# Side-chain swaps in a minibinder against a DUF3823 protein

The target was a DUF3823 domain-containing protein from Bacteroidota.

Target sequence: MKKKWIALIGMALIFMTSCVKETIYVEDTLITDADVFYEYTADNFGTIIEGDIFNDGETYINAVQLEVRLYDRRGILIDNEYLWVDTYFNPGGQVSFYFDLPYSNVYDVDIRINRYD

Starting minibinder: SKRLARLIRRAFEEVLEEEGIDLPEFFRELFDEMVEEFEELPEDADPSEFMAIQRRVLEENGLSPQTDPEVKAFAKLFRKVMKRAQALLEAEQ

Here is the predicted structure of the unmutated complex.
Amino acid sequence: MKKKWIALIGMALIFMTSCVKETIYVEDTLITDADVFYEYTADNFGTIIEGDIFNDGETYINAVQLEVRLYDRRGILIDNEYLWVDTYFNPGGQVSFYFDLPYSNVYDVDIRINRYD
Amino acid sequence: SKRLARLIRRAFEEVLEEEGIDLPEFFRELFDEMVEEFEELPEDADPSEFMAIQRRVLEENGLSPQTDPEVKAFAKLFRKVMKRAQALLEAEQ
């Protein structure tokens, strides 16, 4: 009876110590990461871009800045747009976005995440 | 251009009827505001000038299709209307 009690107390102390250390290390090394998926429609009325951003990291994301590159039929860069998606979302969560851009000669659109807020 | 503005209003009513849309009064009034500005555009105005008016009118009213699903739906509807109006204009030539 007394030997079983000592072993139970020892196991509890090990778990408590391990949990505290893991919590500290996790908080010091939390990763921010996301992926973007999109579709676009371009015509003589402009360019519509719709998509989703997934939070694949370990931190909350307050906003994501997208770099949107717009190319014409010849593959020449028309312009760069830096657009914010100002929507708070949790790890494992997602947000949707919609942009209506005033470019009518767009043939191809390339999007990457420029920065997080 | 009063001619283009009337054509766009005709297209608007046609799209609403065909899709069975009961558009809230707020958005009908917003469209009327846009039409008043379309009347002031030249007869040869580029489609981009009409879209710029729509974007500005939304912005001036604090409306964002990015953050409000009803505003997004209106913006998509307006795009259909403009495509219909372009088709009507081409049919008259």

All structures were generated by a model, and the effects on binding were predicted from them rather than measured.

## Helix 3 and the target loops

R55Y, in binder helix 3, came out far behind the starting design in the prediction. The arginine had formed a salt bridge with target D100, hydrogen-bonded to the backbone of target F45 and rested against target P102. The mutant could not be placed reliably, suggesting that a neutral aromatic ring was a poor substitute for a long, positive side chain.

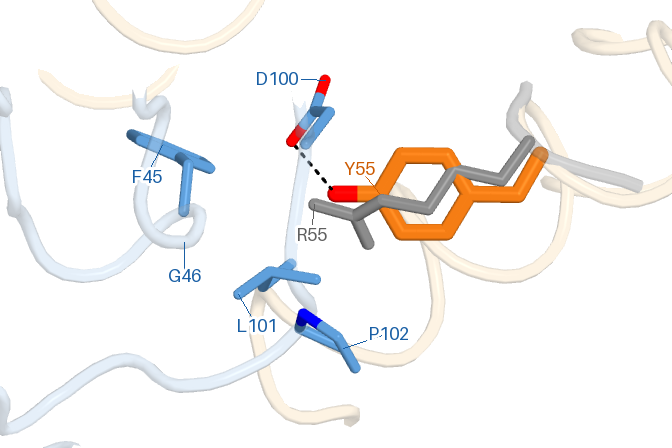
R55Y, with the old side chain in gray, the new one in orange and target residues, including F45, D100 and P102, in blue. In every panel, a dashed line is a polar contact in that particular model; the text goes by what most predictions agree on, which may be fewer bonds.

With S48L+A75V, in helices 3 and 4, the modelled interface improved. Binder S48 had only grazed target N44, whereas leucine lay against target F45 and P102. V75 brushed target Y98, as the alanine had, and also D100. Binder R55 and Q66 lost their hydrogen bonds to the target backbone. Added hydrophobic contact may have outweighed those losses, although neither swap was tested alone. This mutant became the working design.

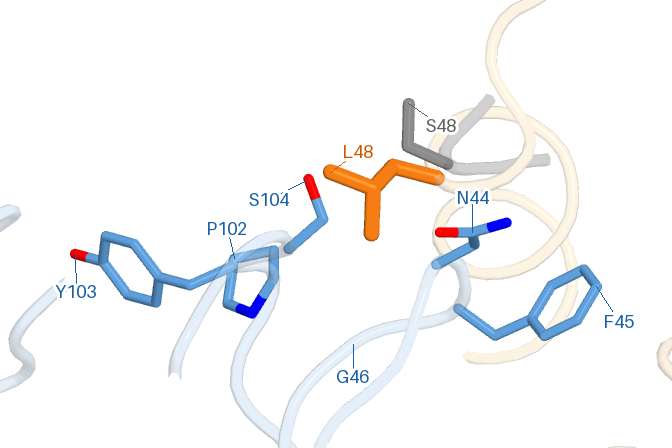
S48L beside target N44, F45 and P102.

## Helix 4 and the neighbouring helix 3 positions

Predicted affinity fell with R79L, in helix 4. The arginine had paired with target D43, hydrogen-bonded to the backbone of target G46 and lain along F45, G46 and I48. Leucine kept only the F45 contact. Losing the polar interactions probably cost more than a new contact between binder Q66 and target Y98 returned.

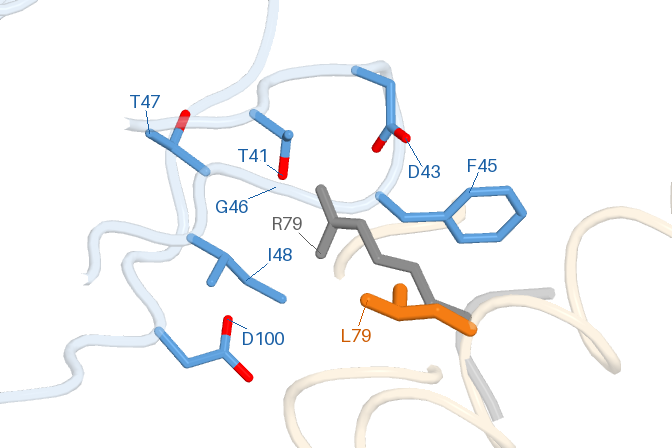
R79L among target D43, F45, G46 and I48.

L48H+K76L was less likely to bind than the working design, by the model. Histidine made no lasting contact where binder L48 had met target F45 and P102. In helix 4, L76 exchanged the lysine's salt bridge with target E50 for glancing contact with target I48 and Y98. Either loss could have accounted for the decline.

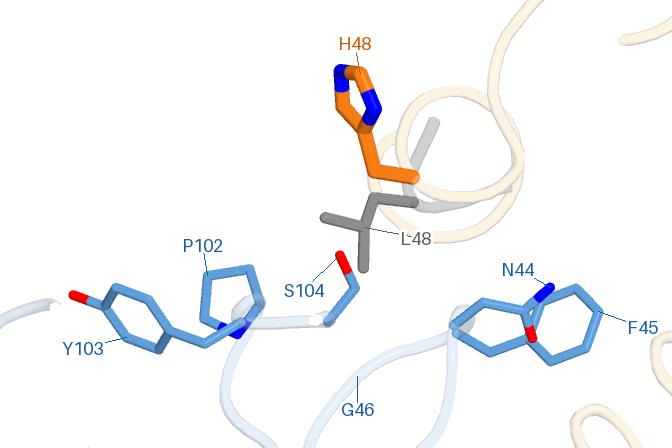
L48H near target F45 and P102.

K72R, also in helix 4, left predicted affinity about where it was. Both side chains leaned on target Y98, consistent with one long, positive residue standing in for another. The working design kept its lysine.

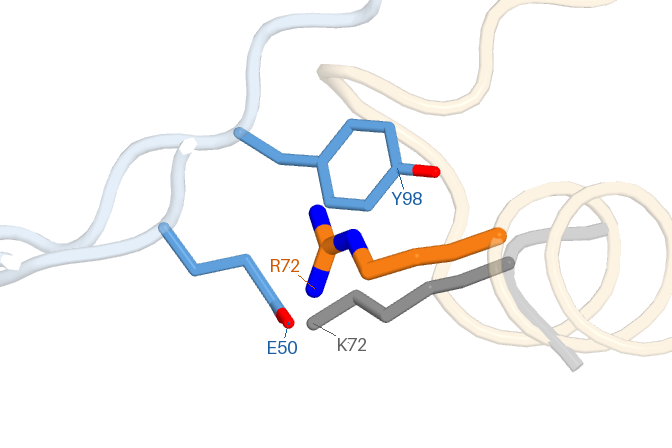
K72R with target E50 and Y98.

K83L, farther along the same helix, was predicted to be harmless but brought no gain and was not adopted. Leucine gave up the salt bridge with target D43 while still touching D43 and F45, and binder R55 gained a hydrogen bond to the backbone of target D100. The charge at position 83 therefore appeared dispensable.

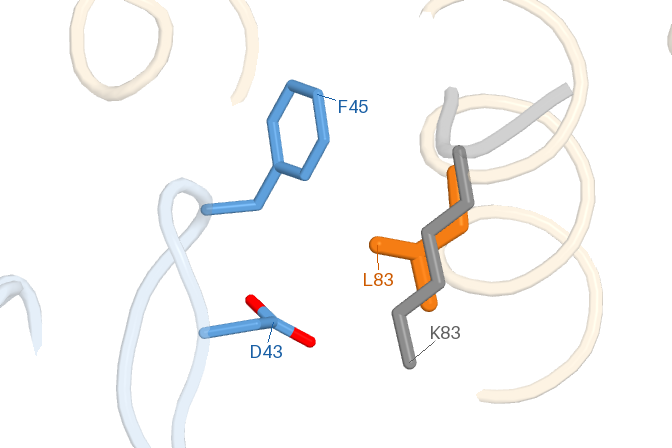
K83L next to target D43 and F45.

The modelled interface deteriorated sharply with K72Q+R79E. Binder K72 had touched target Y98 and R79 had engaged the target loop around D43, but no dependable complex emerged for the mutant. Repulsion between the new glutamate and target D43 was a plausible cause, though the effects of the two swaps could not be separated.

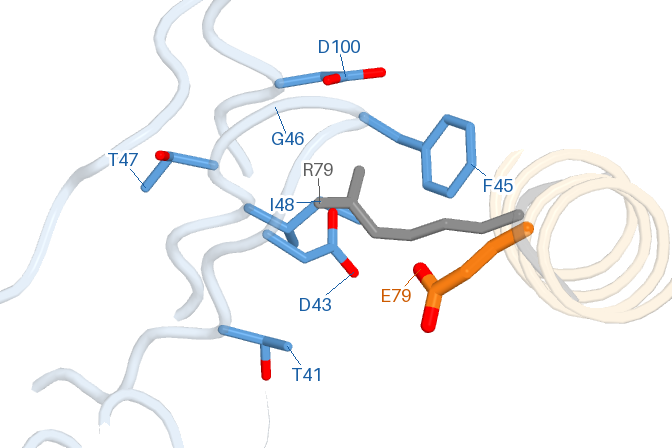
R79E, overlaid on the working design's pose, with target D43, F45, G46 and I48.

R55K+R79V was much less likely to bind, by the model. The arginines had formed salt bridges with target D100 and D43, respectively, and without them the binder's placement became uncertain. Lysine preserved the charge at 55, but valine could supply neither charge nor side-chain hydrogen bonds at 79. Both swaps may have contributed.

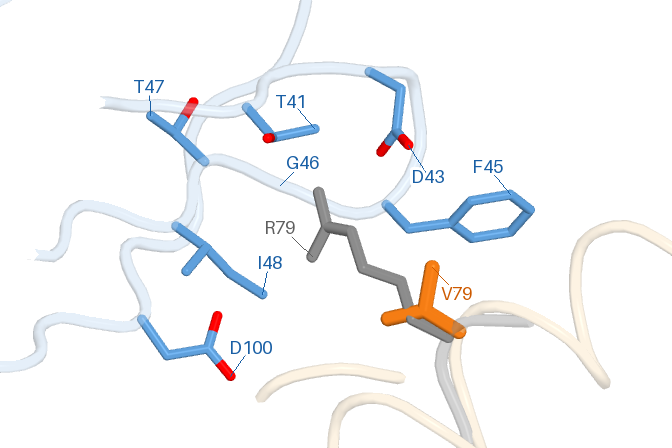
R79V, superimposed on the working design's pose, near target D43, F45 and I48.

R79K came out behind in the prediction. Lysine retained the salt bridge with target D43, the hydrogen bond to the G46 backbone and the contacts with F45 and I48, losing only the close fit against G46. So small a difference did not fully explain the result, but arginine's flat, broad guanidinium group may have suited this loop better than a compact amine.

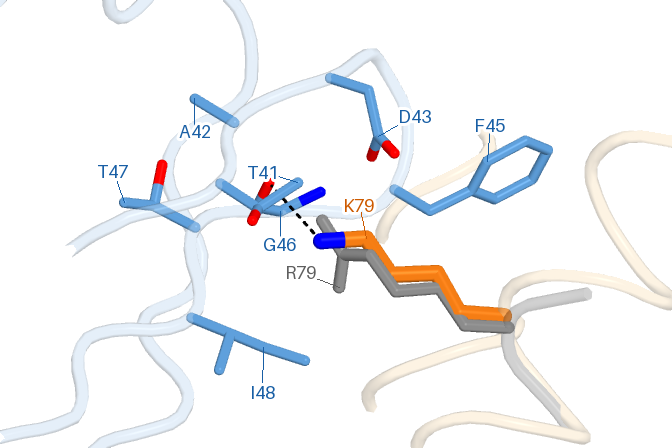
R79K alongside target D43, F45, G46 and I48.

K83W finished roughly level with the working design in the prediction and was not carried forward. Tryptophan replaced the salt bridge to target D43 with a hydrogen bond and lay against D43 and F45. Like the leucine before it, it suggested that this position tolerated quite different side chains.

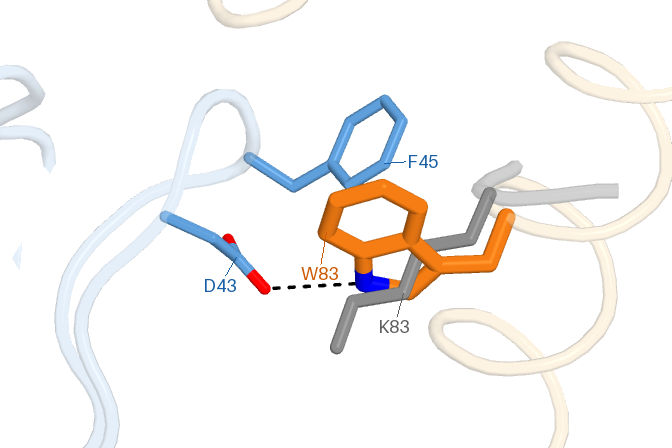
K83W beside target D43 and F45.

Predicted affinity fell steeply with R79M+Q86W, both in helix 4. Methionine stayed against target F45 and I48 but lost the polar links to D43 and G46. W86 touched target F45, as the glutamine had, and binder L48 gained contact with target S104. Hydrophobic contact apparently could not replace the arginine's interactions, although the bulky tryptophan may have carried its own cost.

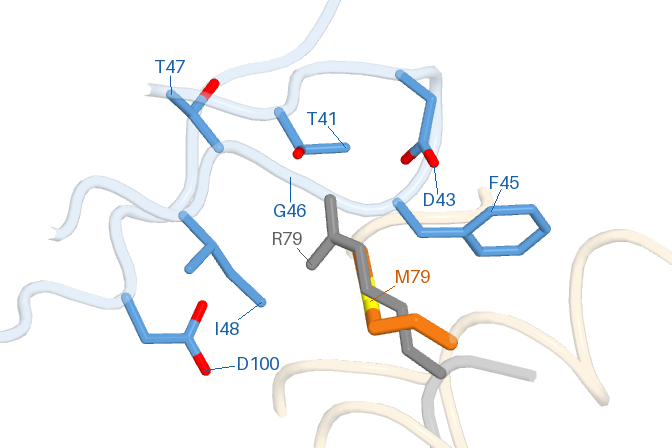
R79M with target D43, F45, G46 and I48.

## The binder loop and surrounding helices

P65M, in the loop before helix 4, was predicted to be harmful. Proline had rested on target Y98; methionine reached both Y98 and D100, and binder K76 also came against Y98. These added contacts did not explain the decline. One possibility was that the rigid proline had helped hold the loop in shape.

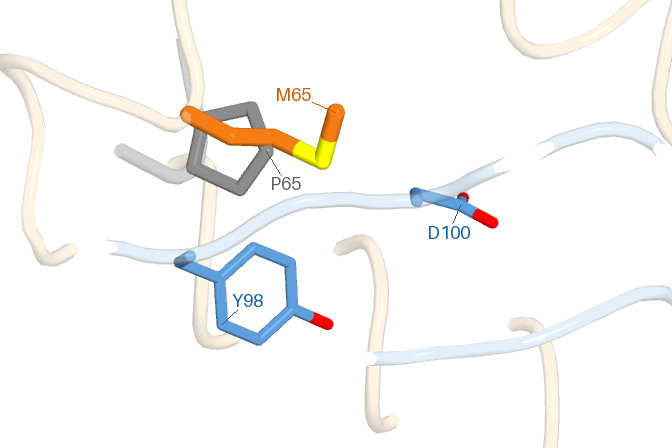
P65M near target Y98 and D100.

With L48R+K83R, the modelled interface deteriorated. Binder R48 still touched target F45 but traded leucine's nonpolar contact with target P102 for a hydrogen bond to its backbone. Binder R83 kept the salt bridge with target D43 and lost contact with F45. Poorer coverage of these hydrophobic target residues offered an explanation, without singling out either swap.

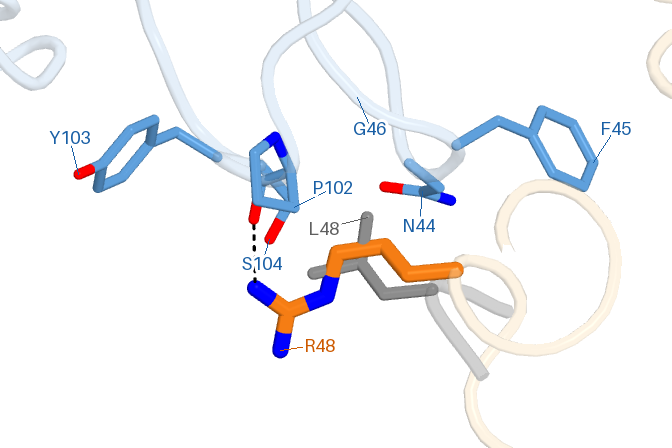
L48R among target F45, P102 and S104.

R79A+E90K, in helix 4, fell far behind in the prediction. Alanine removed the reach that had let binder R79 engage target D43, G46 and I48, and the model found no convincing bound arrangement. Because binder E90 had made no consistent target contact, the shortening at 79 was the likelier cause, though it was not tested alone.

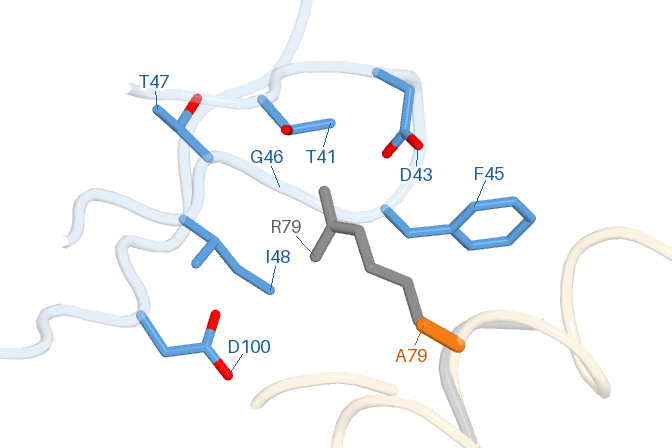
R79A, placed on the working design's pose, with target D43, G46 and I48.

R10E, in helix 1, made little difference to predicted affinity. Neither side chain held a contact with the target, which probably explained why even a charge reversal was tolerated. The swap was not retained.

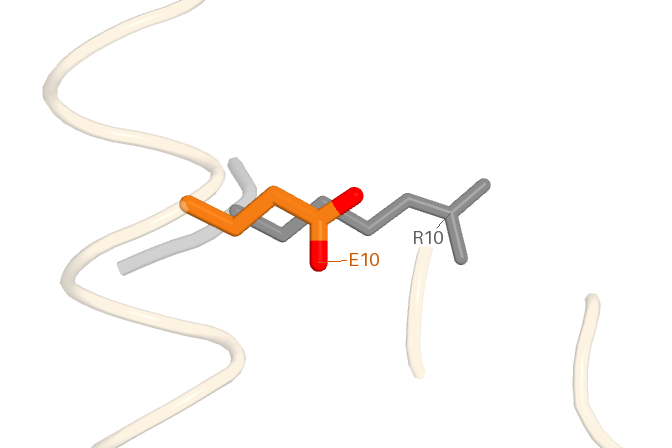
R10E, with no target residue near enough to be drawn.

## Helix 4 from the target strands to the F45 loop

K72W came out ahead in the prediction. Where lysine had touched only target Y98, tryptophan spread across target I48, E50, Y98 and F99 and hydrogen-bonded to E50, while binder P65 lost its contact with Y98. The indole probably suited these strands by combining a broad surface with a hydrogen-bond donor; arginine had made no such wider contact. K72W joined S48L+A75V in the working design.

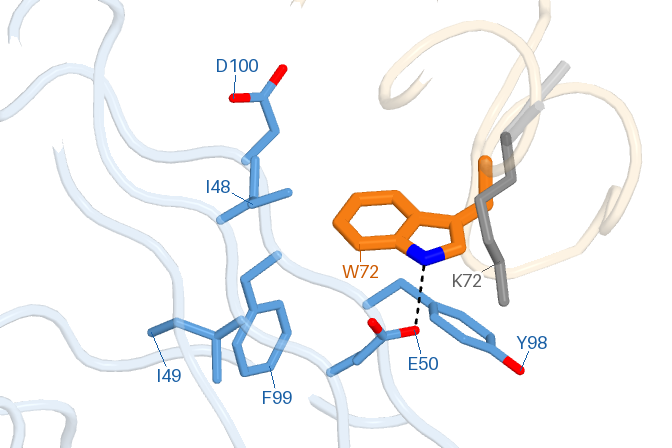
K72W with target I48, E50, Y98 and F99.

M82P was predicted to be very harmful to the new working design. Methionine had lain against target F45, and the mutant had no well-defined position on the target. Proline lacks the backbone hydrogen-bond donor that a helix needs, so it may have distorted helix 4 as well as removing that contact.

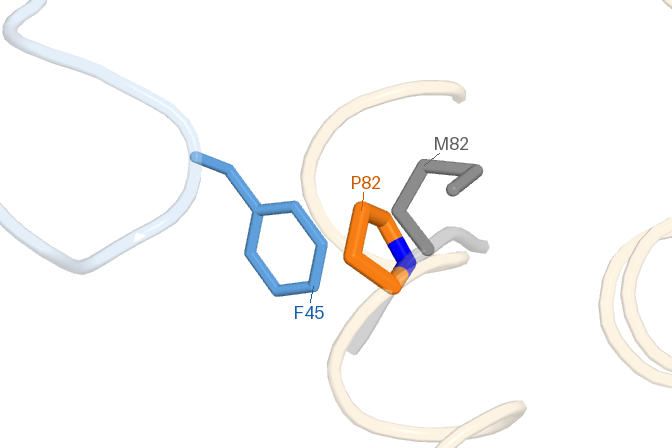
M82P, overlaid on the working design's pose, beside target F45.

R79N+M82W lowered predicted affinity greatly. In the working design, binder R79 paired with target D43, hydrogen-bonded to the backbones of F45 and G46 and touched I48, while binder M82 met target F45. The mutant yielded no trustworthy complex. Neutral asparagine was probably too short to replace the arginine, and tryptophan may have crowded F45, but their separate effects were unknown.

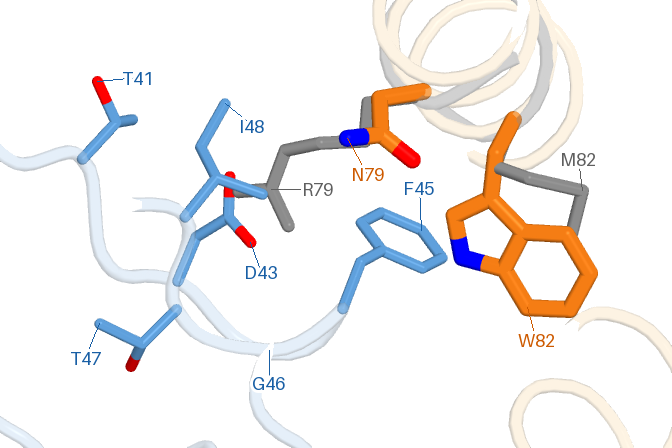
R79N+M82W, superimposed on the working design's pose, with target D43, F45, G46 and I48.

## What this target wants from a binder

The best design carried S48L+A75V+K72W. It came out far ahead of the starting design in the prediction, and its interface was modelled with confidence.

Final sequence: SKRLARLIRRAFEEVLEEEGIDLPEFFRELFDEMVEEFEELPEDADPLEFMAIQRRVLEENGLSPQTDPEVWAFVKLFRKVMKRAQALLEAEQ

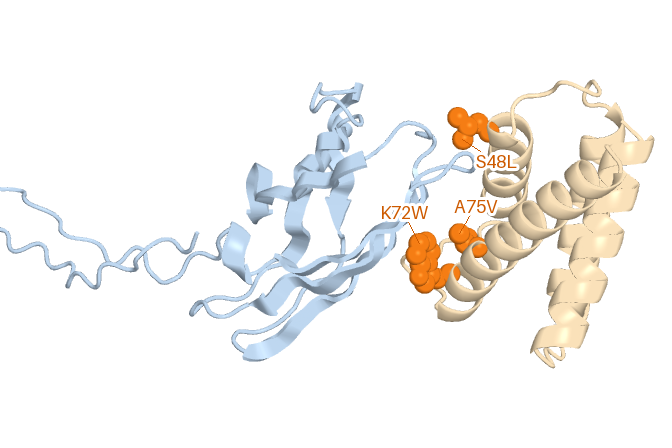
The whole final complex, with the target in pale blue, the binder in pale orange and the side chains that differ from the start as orange spheres.

The predictions favored arginines at binder positions 55 and 79, facing target D100 and D43. Every mutant that replaced either fell behind, and at 79 even lysine was insufficient, so shape and hydrogen bonding to the target backbone seemed to matter alongside charge.

They also favored a largely nonpolar surround for target F45, supplied by binder P47, L48, M51 and M82, with K83 and Q86 alongside. Leucine at 48 extended this coverage to target P102, although its predicted benefit was seen only together with V75, which finally rested against target D100. Over the target strands, the model preferred tryptophan to lysine or arginine at binder position 72, while binder K76 kept its salt bridge with target E50 and binder Q66 hydrogen-bonded to the backbone of target Y98. Binder position 83 accepted leucine or tryptophan, and position 10 accepted glutamate, without predicted gain.

The predictions argued against replacing either interface arginine, putting proline at 82 in helix 4, or exchanging the loop proline at 65 for methionine. They also disfavored histidine or arginine at binder position 48, though that evidence came only from paired swaps.